Interviewer: The target is a GCN5-related N-acetyltransferase from Rhodothermales: MTNERFHRRRRLVETMEHLAEVELPAQAKSDARYPVTEDHCFKRIAFDAAVGRKWDASVQRPFYRYATDEQLATAIDVLRSMREQPDRANALNRKSLSYRRSS

The starting binder is a nanobody: EVQLVESGGGVVQPGRSLRLSCAASGFSISGSVMSWVRQAPGKGLEWIGDIFAGGVPVYNPSLKSLVTISRDDSTNTLYLQMNSLRAEDTAIYYCAKITFGDDGATALWGKGTLVTVSS

The two are predicted to dock like this:
Amino acid sequence: MTNERFHRRRRLVETMEHLAEVELPAQAKSDARYPVTEDHCFKRIAFDAAVGRKWDASVQRPFYRYATDEQLATAIDVLRSMREQPDRANALNRKSLSYRRSS
Amino acid sequence: EVQLVESGGGVVQPGRSLRLSCAASGFSISGSVMSWVRQAPGKGLEWIGDIFAGGVPVYNPSLKSLVTISRDDSTNTLYLQMNSLRAEDTAIYYCAKITFGDDGATALWGKGTLVTVSS
């Protein structure tokens, strides 16, 4: 792993964590349009969208370590989409939950 | 030169299906968030759906059963499949590349393609 790729990946992980753990929970607590408020819920939504299914069926836990750089970058785009467009959070959450329904 | 060109619009009869294409140049769609939006005469923009770099679409709930967004990375092309078209689906259809930054989102828009649903 090149020094530049290592630092790029570290920045991606930090960006993802800040969005999911700080920005979105804070915004969701003051905006009733959001369907969830907790960091692990935003992570579930973003990771499922980045993978296209229940994420941990395809990617070993934890996501930040085993996801590809492209999957991590996509998860960041999903988190930013939810930050900028709260209505997207509802659609994305419904899709994420549908991956987990037994029926 | 980053460019989006929609095609496949035209006059179609109610009840028919139509597939729109959006050809991208100057960037790879495989790494981009892409979107379809439409504007009916005298109306505002209506979001149809997004497709993320992993190929997962998310749709406007009111349109979800009527549309399918897909991508073909080998031809750098985004698609919108529309079924059971009605007069109210008459609109200009745009594709867009969405870029998210720290301070918001910006879009690169295509020129649009007109779909007229008429008998």

Where do they meet?

Designer: On a mostly helical, arginine-rich surface. In the binder's CDR2 loop, Phe52 lies against target Asp77, Val78, Ser81 and Leu92, and Asp50 pairs with target Arg88. CDR3 covers target Arg80 and Arg83. Numbering is sequential along each chain, with no antibody scheme. All structures and binding effects here are computed, not measured. Each mutant is compared with the parent, the best design so far.

Interviewer: What happens with F52L and G54Y?

Designer: The pair is predicted to destabilize the complex greatly. In the parent, Phe52 covers target Val78 and Leu92, while Gly54 grazes target Ala50 and Thr74. The mutant cannot be placed reliably, so its contacts are unknown. Losing a ring at 52 or crowding one in at 54 could be responsible.

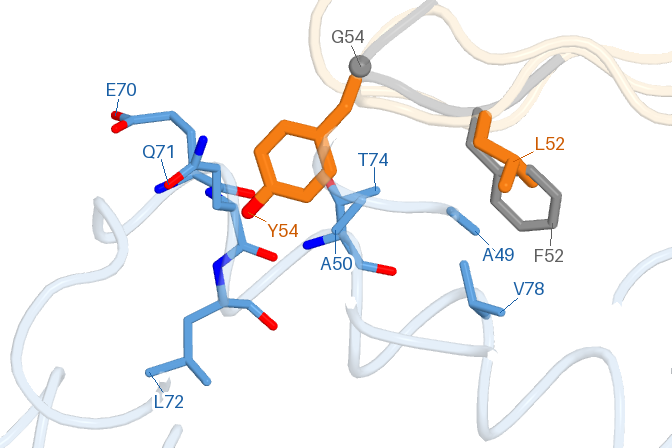
F52L and G54Y laid onto the parent's pose, with old side chains gray, new ones orange and target residues, including Ala50, Thr74 and Val78, blue. These views use one predicted model apiece and draw its polar contacts as dashes; the discussion ignores those that don't recur across predictions.

Interviewer: And A53L with G104N?

Designer: Strong destabilization is predicted. Ala53 in CDR2 just reaches target Thr74, and Gly104 in CDR3 skims target Arg83 and Glu84. No dependable binding arrangement emerges with the larger residues. Perhaps one of these sites has little spare room.

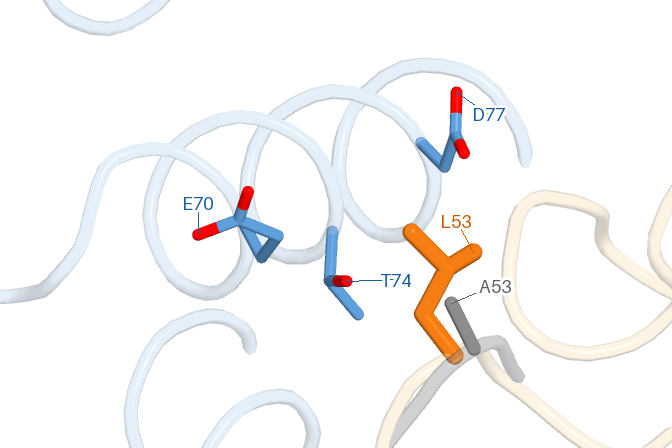
A53L on the parent's pose, near target Glu70, Thr74 and Asp77.

Interviewer: What does D102L do?

Designer: This change alone is predicted to destabilize the complex severely. Asp102 in CDR3 forms a salt bridge with target Arg80. Leucine's placement is uncertain, but a bulky, greasy group plausibly suits this charged patch poorly.

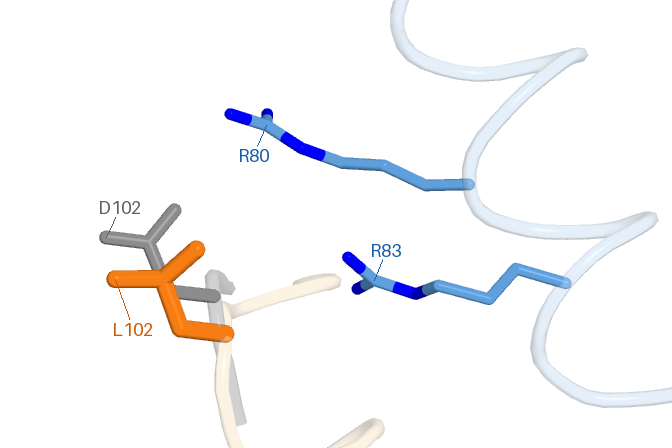
D102L beside target Arg80 and Arg83.

Interviewer: How about G101Q and G104H?

Designer: The modelled complex is far less stable. The backbone of Gly101 hydrogen-bonds to target Arg83, with Gly104 nearby, and the mutant gives no trustworthy structure for comparison. Glycine permits unusual backbone angles, so replacing both may reshape CDR3.

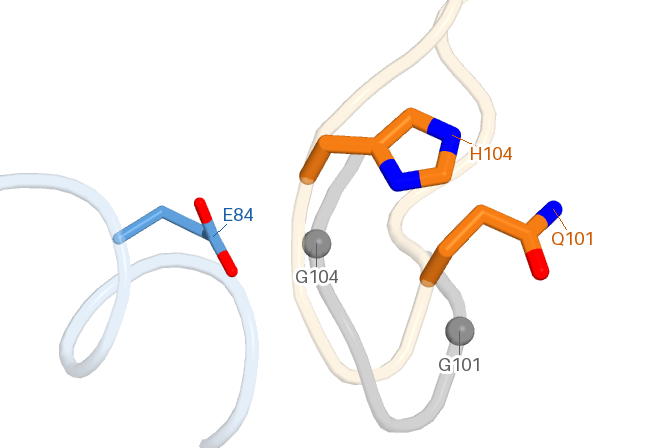
G101Q and G104H with target Glu84.

Interviewer: V56F together with G101P?

Designer: They are expected to destabilize the complex sharply, leaving its geometry unresolved. Val56 in CDR2 lightly touches target Ala49, Gly52 and Tyr99, where phenylalanine might be too large. Proline restricts the backbone and lacks an amide hydrogen, which might disturb the bond to target Arg83.

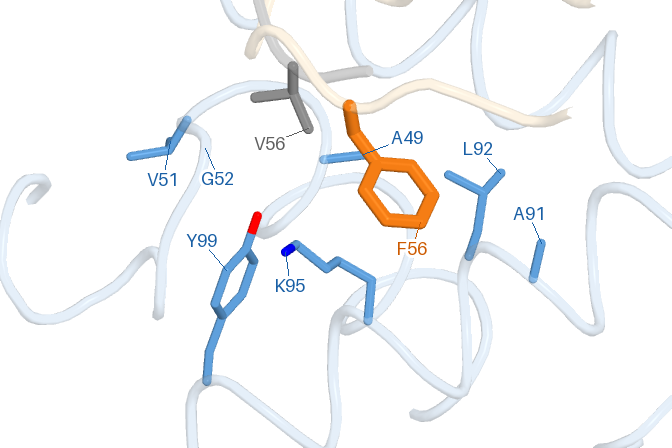
V56F among target Ala49, Gly52, Lys95 and Tyr99.

Interviewer: What comes of V33T and D102A?

Designer: Predicted stability is essentially unchanged, and the parent stays. Val33 in CDR1 rests against target Asp77, which threonine only brushes. Ala102 gives up the salt bridge to target Arg80 and just reaches target Arg83. Unless threonine compensates, that bridge is dispensable, suggesting that leucine's problem is bulk or greasiness more than lost charge.

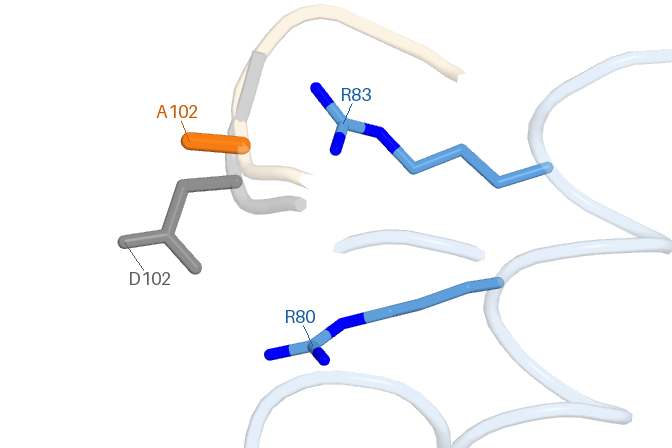
D102A near target Arg80 and Arg83.

Interviewer: And F52L paired with D102W?

Designer: A large destabilization is predicted, with no clear binding mode. The mutant loses the ring lying over target Val78 and Leu92, and puts a very large side chain at the position facing target Arg80. Either could hurt.

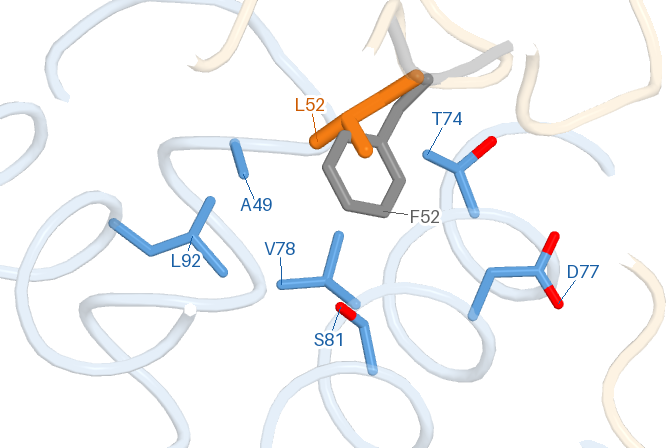
F52L on the parent's pose, with target Asp77, Val78, Ser81 and Leu92.

Interviewer: What about F52I with G101D?

Designer: These too are predicted to destabilize the complex heavily, and the new contacts cannot be established. Branched isoleucine may not reproduce the flat ring's fit against the target helices. However, the residue bonding to target Arg83 also changes, so the cause is ambiguous.

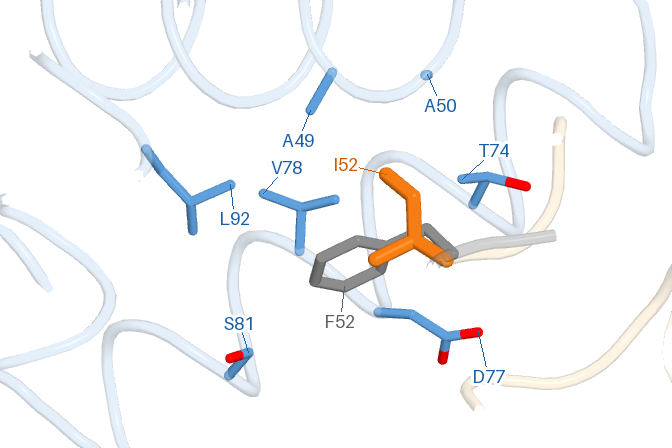
F52I overlaid on the parent's pose, beside target Asp77, Val78, Ser81 and Leu92.

Interviewer: What does G101T do?

Designer: It is predicted to stabilize the complex, and this mutant becomes the parent. Thr101 keeps glycine's backbone hydrogen bond to target Arg83, and the binder's Asp102 gains a backbone bond to the same arginine. Threonine may narrow the loop's range of shapes toward one that fits. Position 101 evidently does not require glycine.

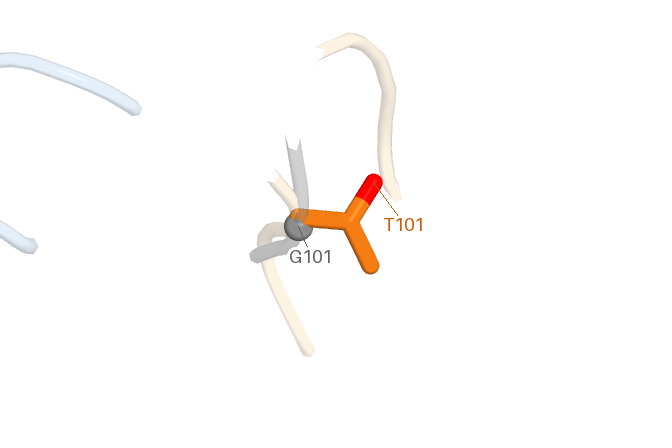
G101T, with no target residue close enough to be drawn.

Interviewer: How do V56E and F100Y fare?

Designer: Together they stabilize the modelled complex, and both carry forward. Where Val56 makes only glancing contact, Glu56 forms a salt bridge with target Lys95. Tyr100 keeps phenylalanine's contacts with target Arg80, Ser81 and Glu84, adds target Asp77 and hydrogen-bonds to target Gln85. Backbone hydrogen bonds also appear from binder Ala53 to target Thr74 and from binder Thr101 to target Arg80. The gain could come from the charge, the hydroxyl or both.

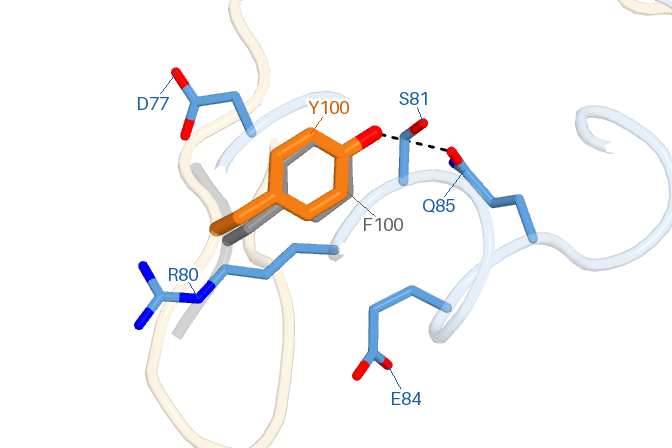
F100Y with target Asp77, Arg80, Ser81, Glu84 and Gln85.

Interviewer: And E56I with T101D?

Designer: The prediction is a plain destabilization. Ile56 trades the salt bridge to target Lys95 for contact with target Gly52. Asp101 keeps the backbone bond to target Arg83 but loses the one to Arg80. Binder Ala53 also lets go of target Thr74, and binder Tyr100 of target Asp77, suggesting that both loops loosen.

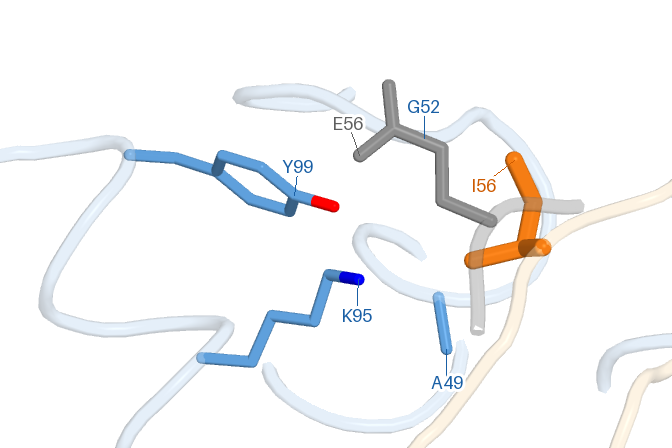
E56I near target Ala49, Gly52, Lys95 and Tyr99.

Interviewer: What follows from A53Y and Y100M?

Designer: The complex is predicted to be greatly destabilized, with no reliable fit. Ala53 is close enough to target Thr74 for a backbone bond, so tyrosine may crowd it. Flexible methionine may also be a poor substitute for the ring spanning target Asp77 to Gln85.

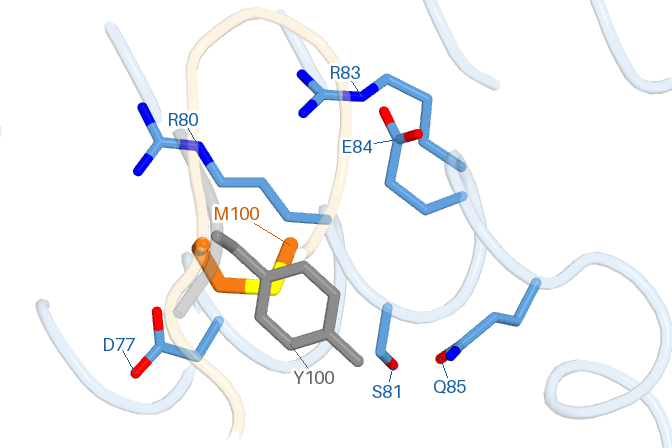
Y100M on the parent's pose, with target Asp77, Arg80, Glu84 and Gln85.

Interviewer: D103F plus A105G?

Designer: Computed stability drops steeply. Both CDR3 residues only skim target Glu84, with Asp103 also near target Arg83, and the mutant's placement is unclear. Such light contacts don't explain the result, though an altered loop shape might.

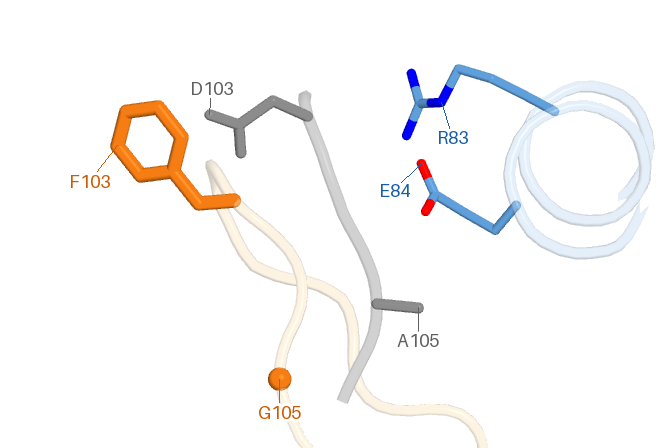
D103F and A105G on the parent's pose, beside target Arg83 and Glu84.

Interviewer: What is the effect of D50Q?

Designer: By itself it is predicted to destabilize the complex drastically. Asp50 forms a salt bridge with target Arg88, and with glutamine no convincing arrangement remains. The site probably needs the negative charge, aspartate's shorter reach or both.

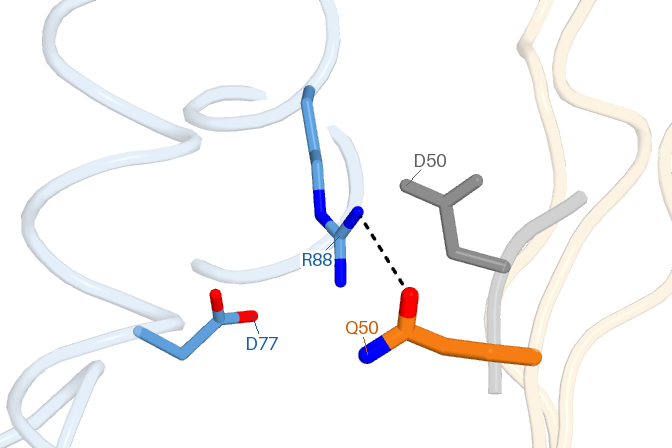
D50Q with target Asp77 and Arg88.

Interviewer: And D102P?

Designer: Proline strongly destabilizes the predicted complex, leaving its contacts undefined. The parent's Asp102 pairs with target Arg80 and bonds through its backbone to target Arg83. Since alanine is tolerated in an earlier mutant, proline's backbone constraint seems a likelier cause than lost charge.

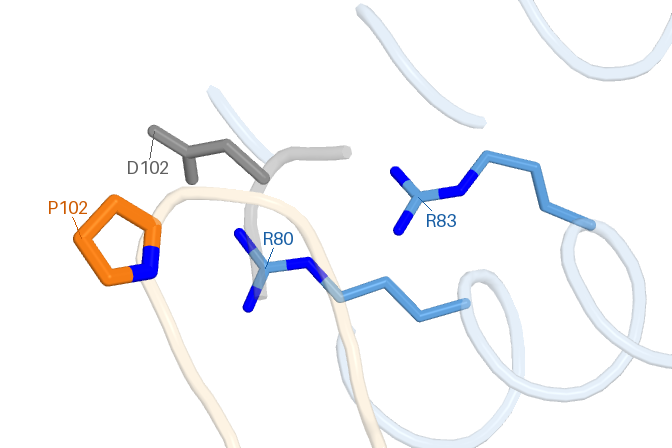
D102P on the parent's pose, near target Arg80 and Arg83.

Interviewer: How about E56T with V58I?

Designer: The pair is predicted to stabilize the complex, giving a new parent. Thr56 gives up the salt bridge but nestles against target Ala49 and Lys95, hydrogen-bonding to that alanine's backbone. Ile58 keeps valine's contacts with target Ala91 and Leu92 and extends to target Arg88. Binder Phe52 regains target Leu92, and binder Gly104 adds a backbone bond to target Arg83. Meanwhile, framework Trp47 leaves target Ala91, and binder Ala53 loses its bond to target Thr74. Closer packing may outweigh these losses, but neither change can be credited alone.

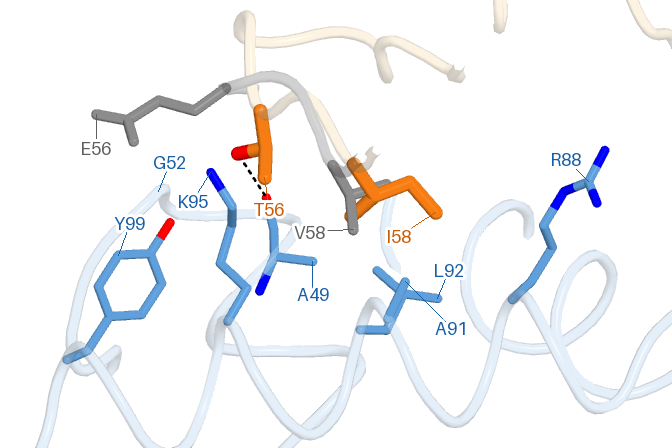
E56T and V58I with target Ala49, Arg88, Ala91, Leu92 and Lys95.

Interviewer: Which design is best overall?

Designer: That mutant, which carries V56T, V58I, F100Y and G101T and is predicted to form a far more stable complex than the starting binder: EVQLVESGGGVVQPGRSLRLSCAASGFSISGSVMSWVRQAPGKGLEWIGDIFAGGTPIYNPSLKSLVTISRDDSTNTLYLQMNSLRAEDTAIYYCAKITYTDDGATALWGKGTLVTVSS

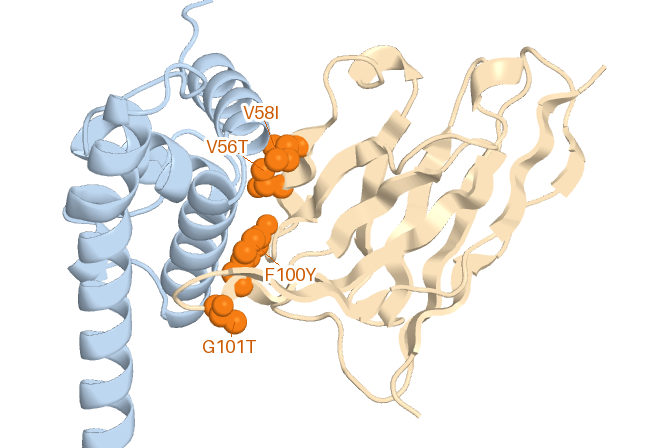
The whole final complex, target pale blue and binder pale orange, with side chains that differ from the start as orange spheres.

Interviewer: What does this target want from a binder?

Designer: Around CDR2, the predictions favor aspartate at 50 to pair with target Arg88, with hydrophobic Trp47 and Ile58 against that arginine. They favor a small, hydrogen-bonding threonine at 56 and an aromatic ring at 52 over target Val78 and Leu92. In CDR3, they favor an aromatic residue at 100 along the target helix, and threonine at 101 in a loop whose backbone engages target Arg83 through positions 101, 102 and 104. The evidence for 52, 56, 58 and 100 comes only from paired changes.

The predictions argue against glutamine at 50 and against leucine or proline at 102, where a small side chain seems to matter more than charge. Less certainly, they discourage bulk at 53, 54 and 104, and changing 103 and 105 together, however lightly those residues touch the target.